Mutating a nanobody against a Pseudomonas winged helix-turn-helix protein

A phenylalanine at the end of a helix, followed by a glycine that begins a loop, marked the middle of the site on this Pseudomonas winged helix-turn-helix domain-containing protein. The binder was a 126-residue nanobody, numbered here sequentially rather than by an antibody scheme. All structures and binding changes came from a computer model's assessment of each variant, and none was measured.

Target sequence: MPHPQIRSLSPQCELILYHLRKGHTITQRSALMDFGIAALPRRIADLKEFGHEIESIREENKFTGQRYVRYRLVQQKKTA

Starting nanobody: EVQLVESGGGLVQAGDSLRLSCTASGRTYNLNSMAWFRQAPGKEREFVSVISWDDGDTDYADSVRGRFSISADSAKNTVYLQMNSLKPEDTAVYYCAVLLFVYDSDGRPVGAKIHWGQGTQVTVSS

Computed backbone of the complex, before any changes:
């Protein structure tokens, strides 16, 4: 993949990345309820295009049967 | 800090339309998005619709998609909810919400805060 041209991530993308880097995960519901982010799949796609490795985990609420995706940053070992 | 003024609620019959509005004032320089939620008696507050302030991107709960439309006048920090083809199950208190970015000392967004309006009653009779 060619080296991507650096463009500013949107503030919503930066917020998601910060949250994921702390070891938290995010779903479409939590992004909306906690951060006001409506289009999480698009923001995740933007982050992947920027070079971040993000795992998509399919889950189901066992009480309601609803299916959803949980996103997690594939983190690297801290060196400091 | 942020103040919200909501209007447009009322009593209507099934099939009617209503238009809600909400204006945010005060400290809005870090405005991320504006949204509508609703709470029916005995139920939890649920998401209705949201609009992103930077690019105008929108989303809707499945129960209202195709019937409700969110729009914004960014010059006035005002959001509207056009509610068409109203059903009795749309009866609820509708809340405007403003979502503001929280920035750290380096100017990076690290969180958000929600500011809620007082709510406006929408009642749809059959």
């Amino acid at each position: 993949m060619p080296h991507p041209q650096i463009r500013s991530l949107s503030p919503q993308c930066e917020l998601i990345l910060y949250h994921l880097r702390k070891g938290h995960t995010i779903t479409q519901r939590s992004a909306l309820m906690d951060f006001g982010i409506a289009a999480l799949p698009r923001r995740i796609a933007d982050l992947k295009e920027f070079g971040h490795e993000i795992e998509s985990i399919r889950e189901e609420n066992k009480f309601t049967g609803q299916r959803y995706v949980r996103y997690r940053l594939v983190q690297q070992k801290k060196t400091a | 800090e942020v103040q919200l003024v909501e209007s447009g609620g009322g009593l209507v019959q099934a099939g009617d339309s209503l238009r809600l509005s909400c204006t945010a004032s005060g400290r809005t320089y870090n405005l991320n998005s504006m949204a509508w939620f609703r709470q029916a008696p005995g139920k939890e507050r649920e998401f209705v619709s949201v609009i992103s302030w930077d690019d105008g991107d929108t989303d809707y709960a499945d129960s209202v998609r195709g019937r409700f439309s969110i729009s914004a006048d960014s010059a006035k920090n005002t959001v509207y909810l056009q509610m068409n083809s109203l059903k009795p199950e749309d009866t609820a208190v509708y809340y405007c919400a403003v979502l503001l970015f929280v920035y750290d000392s380096d100017g990076r967004p690290v969180g958000a805060k929600i500011h809620w309006g007082q709510g406006t009653q929408v009642t749809v009779s059959s």

In the starting model, CDR1 hydrogen-bonded to target Q12 and to the backbone of F35 and G36. CDR2 formed salt bridges with target R42 and R43, while CDR3 covered F35 and the helix running from P11 to Y18. Each step made one mutation in the working design, meaning the best nanobody so far.

Step 1. N32->D changed a CDR1 asparagine that hydrogen-bonded to target Q12 and the F35 backbone. The mutation was predicted to weaken binding and was dropped. The model could not place this variant with confidence. Aspartate has the shape of asparagine but is charged and cannot donate a hydrogen bond, so the amide was probably needed here.

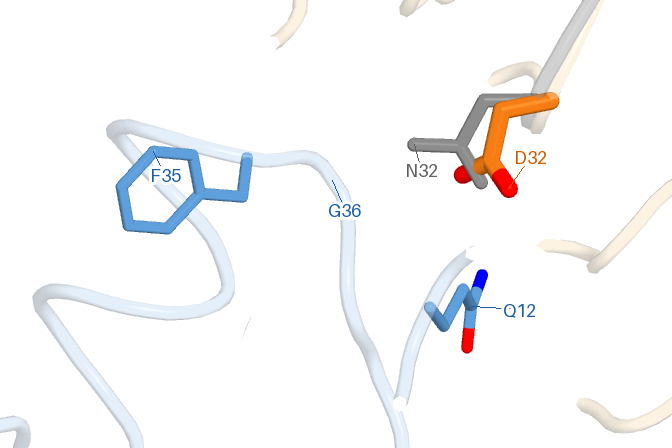
N32->D laid onto the earlier design's pose, with the old side chain gray, the new one orange and target Q12, F35 and G36 blue. In every panel, a dashed line is a polar contact in that particular model; the text goes by what most predictions agree on, which may be fewer bonds.

Step 2. A112->V enlarged a CDR3 alanine that lay against target F35. The variant was a far stronger predicted binder and became the working design. Valine kept that contact, and CDR2 gained a hydrogen bond from S52 to target Q12, along with packing of D57 on target A39 and D59 on target A38. The extra methyl groups probably filled space beside the ring and seated the whole nanobody better.

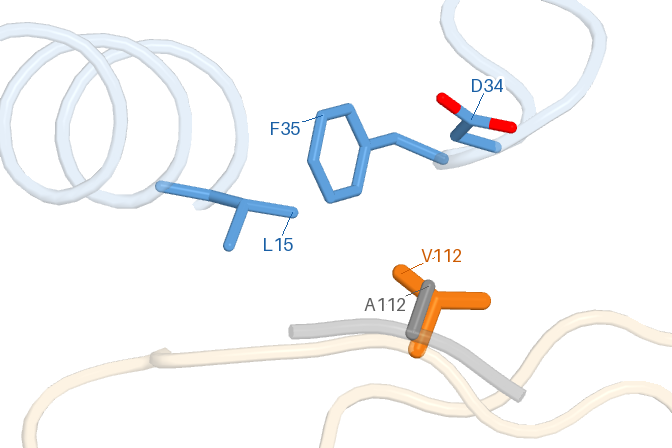
A112->V with target L15, D34 and F35.

Step 3. F101->Y added a hydroxyl to the CDR3 ring that rested on target P11, Q12 and L15. In the prediction, this binder underperformed the working design, and F101 stayed. Tyrosine still lay on P11 and hydrogen-bonded to the Q12 backbone, but both it and binder P109 lost contact with L15. Accommodating the hydroxyl may have cost more in packing than the new bond returned.

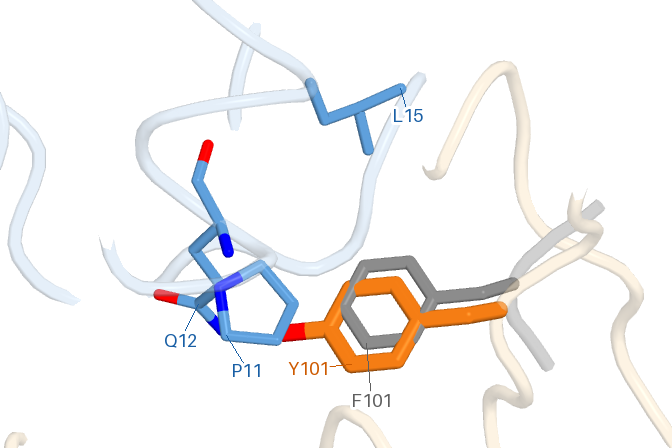
F101->Y with target P11, Q12 and L15.

Step 4. L31->I altered a CDR1 leucine that had no consistent contact with the target. The computed call was better, and I31 joined V112 in the working design. Isoleucine made no consistent contact either, so the interface did not explain the gain. An effect on the loop carrying binder N32 and S33 was one possibility.

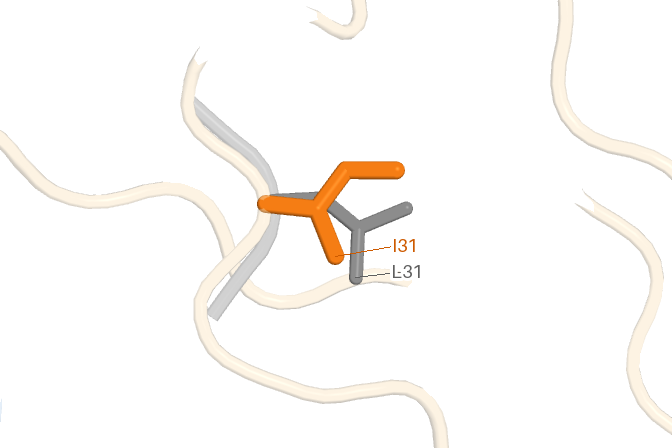
L31->I, with no target residue close enough to be drawn.

Step 5. P109->V replaced a CDR3 proline that sat against target P11, E14 and L15. The variant was expected to keep about the same affinity and was not taken forward. Valine touched the same residues, although binder F101 lost contact with L15. Another compact, nonpolar side chain could apparently stand in for the proline ring.

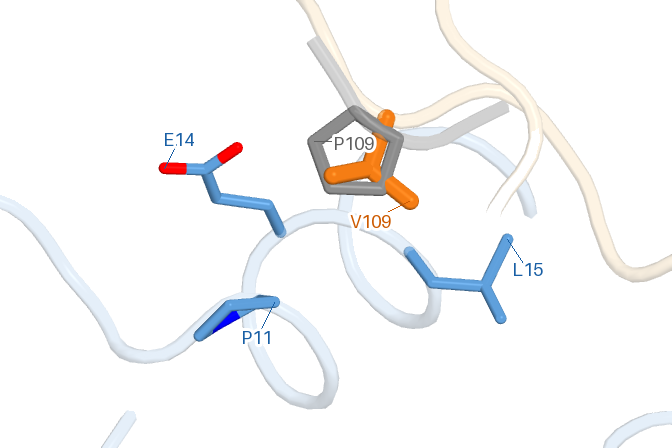
P109->V with target P11, E14 and L15.

Step 6. R108->Y exchanged a CDR3 arginine that only grazed target E14. Predicted binding was essentially unchanged, so R108 remained. Tyrosine brushed E14 just as lightly, suggesting that the positive charge had contributed little despite the nearby acid.

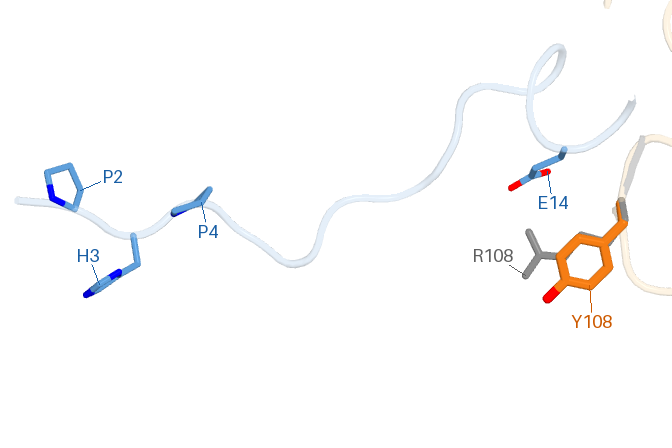
R108->Y with target P2, H3, P4 and E14.

Step 7. V112->L lengthened the CDR3 side chain packed against target F35. The variant was modelled as a far weaker binder than the working design and was discarded. No reliable pose emerged. With valine ahead of both alanine and leucine, the space beside F35 seemed tightly limited, and leucine probably overfilled it.

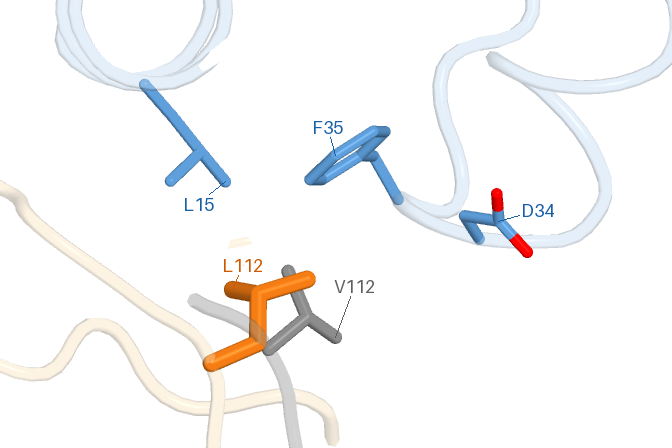
V112->L with target L15, D34 and F35.

Step 8. V110->M changed the CDR3 valine resting on target Y18. The binder bearing it fell behind the working design in the prediction, and V110 was retained. Methionine still lay on Y18, so no lost contact accounted for the drop. Its long, flexible chain may have fitted the ring less snugly than a short, branched one.

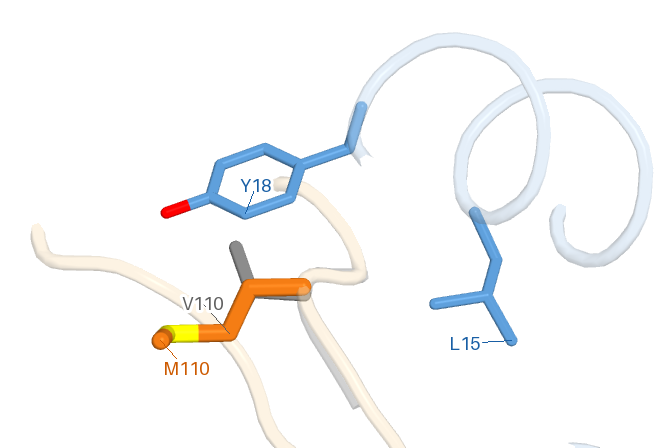
V110->M with target L15 and Y18.

Step 9. S52->F put an aromatic ring in place of the CDR2 serine that hydrogen-bonded to target Q12. The predicted verdict was far worse, and the mutation was dropped. The model found no convincing arrangement for the complex. Phenylalanine could not supply that bond and was probably too bulky for the position.

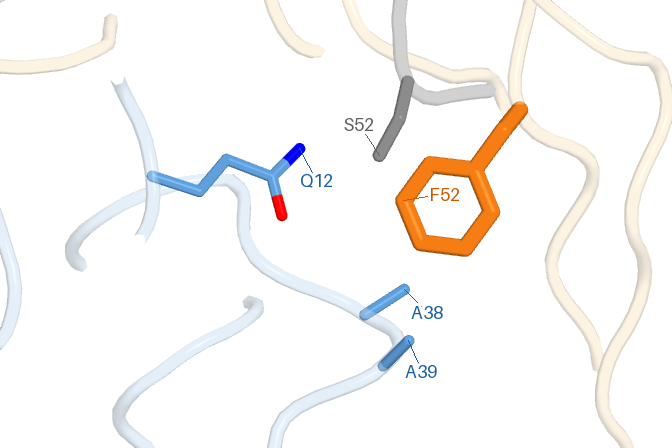
S52->F with target Q12, A38 and A39.

Step 10. L99->F replaced a CDR3 leucine that by now only skimmed target F35 and G36. The variant was expected to gain affinity, and F99 entered the working design alongside I31 and V112. The ring packed against both residues, and binder framework residue F37 gained contact with target M33, while binder P109 lost L15. Glycine leaves its backbone exposed, and a broad, flat ring probably covered that surface better than leucine had.

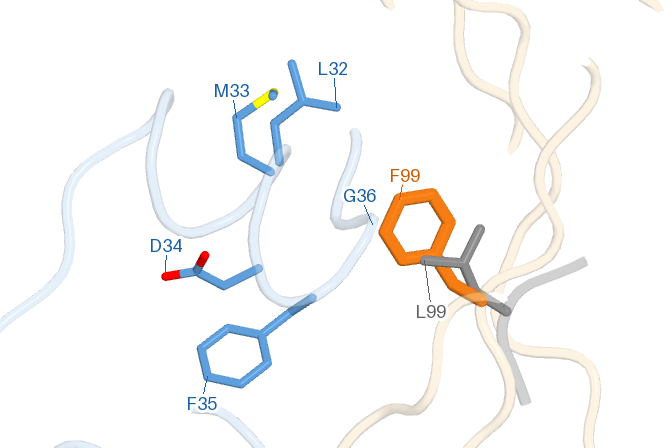
L99->F with target residues L32 through G36.

Step 11. G111->N gave a side chain to a CDR3 glycine that made only glancing contact with target L15. This left predicted binding about where it was, and G111 stayed. Asparagine brushed target L15, H19 and F35, while binder F101 lost contact with L15. There seemed to be room for it, but little for it to grip.

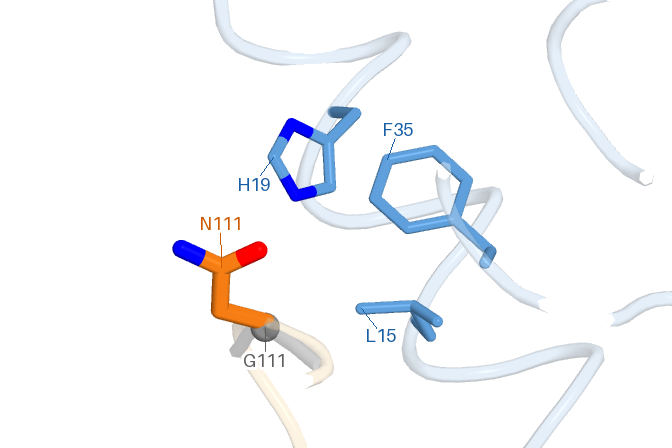
G111->N with target L15, H19 and F35.

Step 12. F99->W enlarged the CDR3 ring lying on target F35 and G36. In computed binding the variant was much like the working design, which kept F99. Tryptophan packed against the same residues, so phenylalanine had probably already covered the useful surface.

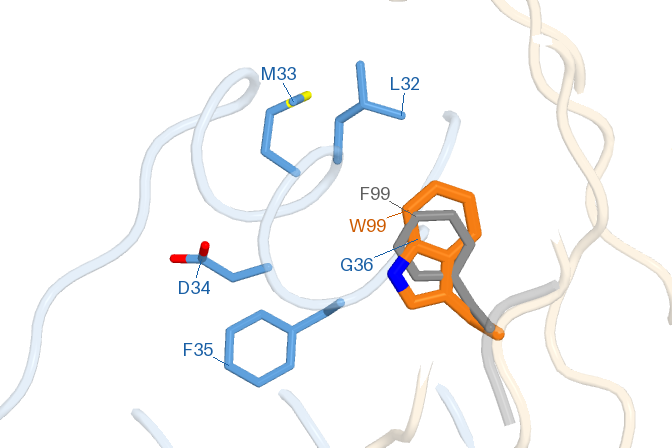
F99->W with target residues L32 through G36.

Step 13. S33->L replaced the CDR1 serine that hydrogen-bonded to the backbone of target G36. This binder was predicted to perform far below the working design and was set aside. Its placement on the target was uncertain. Leucine lacks the hydroxyl, and its bulk probably prevented the close approach that a bond from serine to backbone requires.

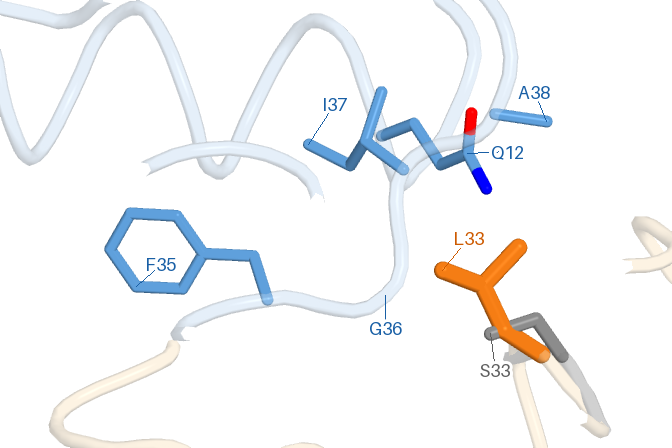
S33->L laid onto the earlier design's pose, with target Q12 and residues F35 through A38.

Step 14. F99->R introduced a positive charge where the CDR3 ring met target F35 and G36. The model's call was far worse, and F99 was kept. Arginine touched G36 but no longer F35, the nanobody shifted, and binder S52 lost its hydrogen bond to target Q12. A patch that had taken either aromatic ring was probably too nonpolar to accommodate the charge.

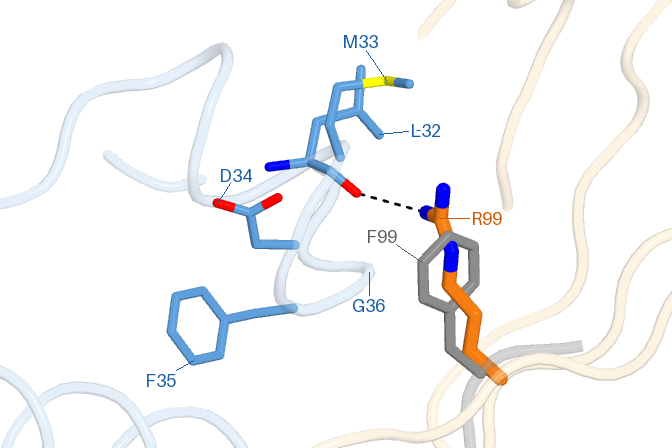
F99->R with target residues L32 through G36.

Step 15. N32->P revisited the CDR1 asparagine bonded to target Q12 and the F35 backbone. The variant was predicted to lose a great deal of affinity and was not retained. Proline merely rested against Q12, with neither hydrogen bond. Binder S52 also lost its bond to Q12, and binder D59 its contact with target A38. As with aspartate, the missing amide was the likely cause, perhaps compounded by proline's constraint on the loop.

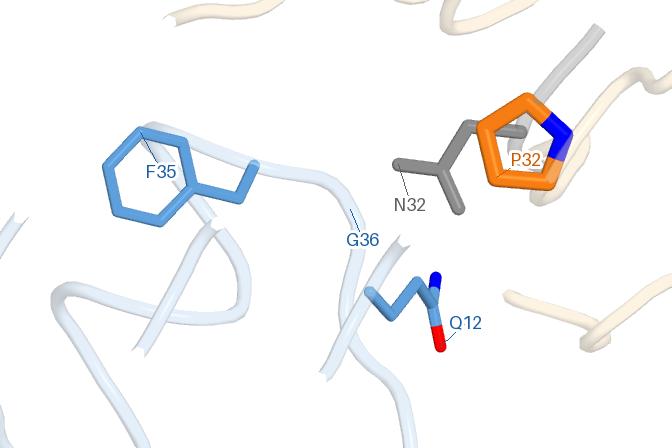
N32->P with target Q12, F35 and G36.

Step 16. R108->L put a nonpolar side chain in place of the CDR3 arginine that grazed target E14. It made no real difference to predicted binding, and R108 stayed. Leucine packed against target E14 and Y18, and binder P109 regained L15. Since neither these contacts nor the earlier tyrosine changed the outcome, the position seemed peripheral.

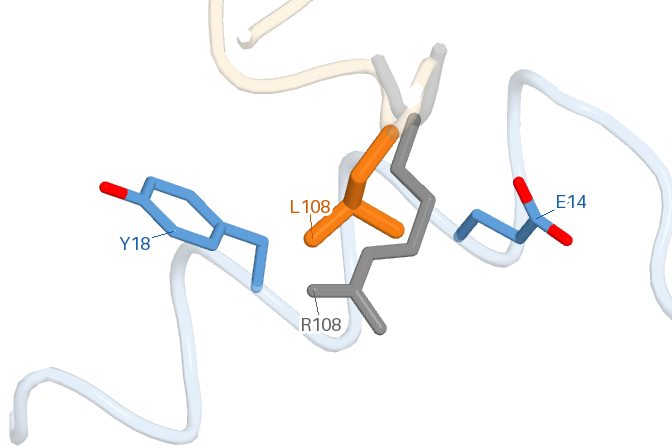
R108->L with target E14 and Y18.

Step 17. S52->D placed an acid at the CDR2 serine that hydrogen-bonded to target Q12. The variant was about equal to the working design in modelled binding, so S52 remained. Aspartate also bonded to Q12, presumably accepting from its amide. Together with the phenylalanine result, this suggested a need for a small hydrogen-bonding side chain, whether neutral or acidic.

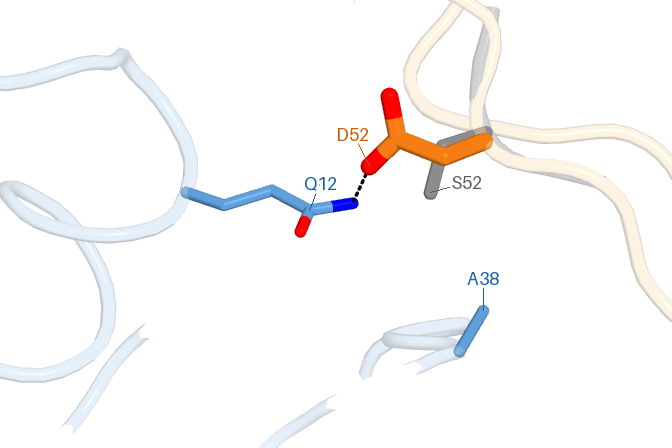
S52->D with target Q12 and A38.

The best design overall was L31->I + L99->F + A112->V. Its interface was modelled with confidence, and its predicted binding was far better than that of the starting nanobody.

Final nanobody: EVQLVESGGGLVQAGDSLRLSCTASGRTYNINSMAWFRQAPGKEREFVSVISWDDGDTDYADSVRGRFSISADSAKNTVYLQMNSLKPEDTAVYYCAVFLFVYDSDGRPVGVKIHWGQGTQVTVSS

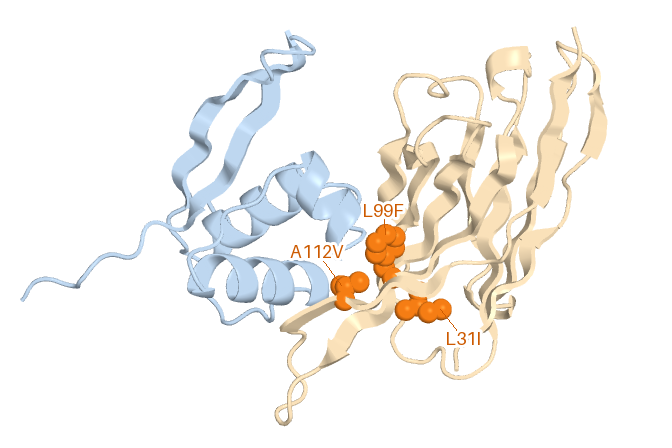
The whole final complex, with the target pale blue, the binder pale orange and the side chains that differ from the start as orange spheres.

For this target, the predictions favored closely fitted nonpolar packing around F35 and G36, with valine at binder position 112 and an aromatic ring at 99. Along the target helix from P11 to Y18, they favored phenylalanine at binder 101, valine at 110 and a compact residue at 109. The polar anchors were binder N32 and S33, bonded to the target's F35 and G36 backbone, with N32 and a small polar residue at 52 also holding target Q12. Binder D55 and D57 paired with the target's arginines, and F37, F47 and V50 covered target L32, M33 and A38, though none of these was mutated. Isoleucine was preferred at binder 31 for unclear reasons, and 108 and 111 tolerated the changes tried. The predictions argued against replacing the amide at 32, adding nonpolar bulk at 33 or 52, putting a positive charge at 99 or a hydroxyl on the ring at 101, and lengthening the valines at 110 and 112.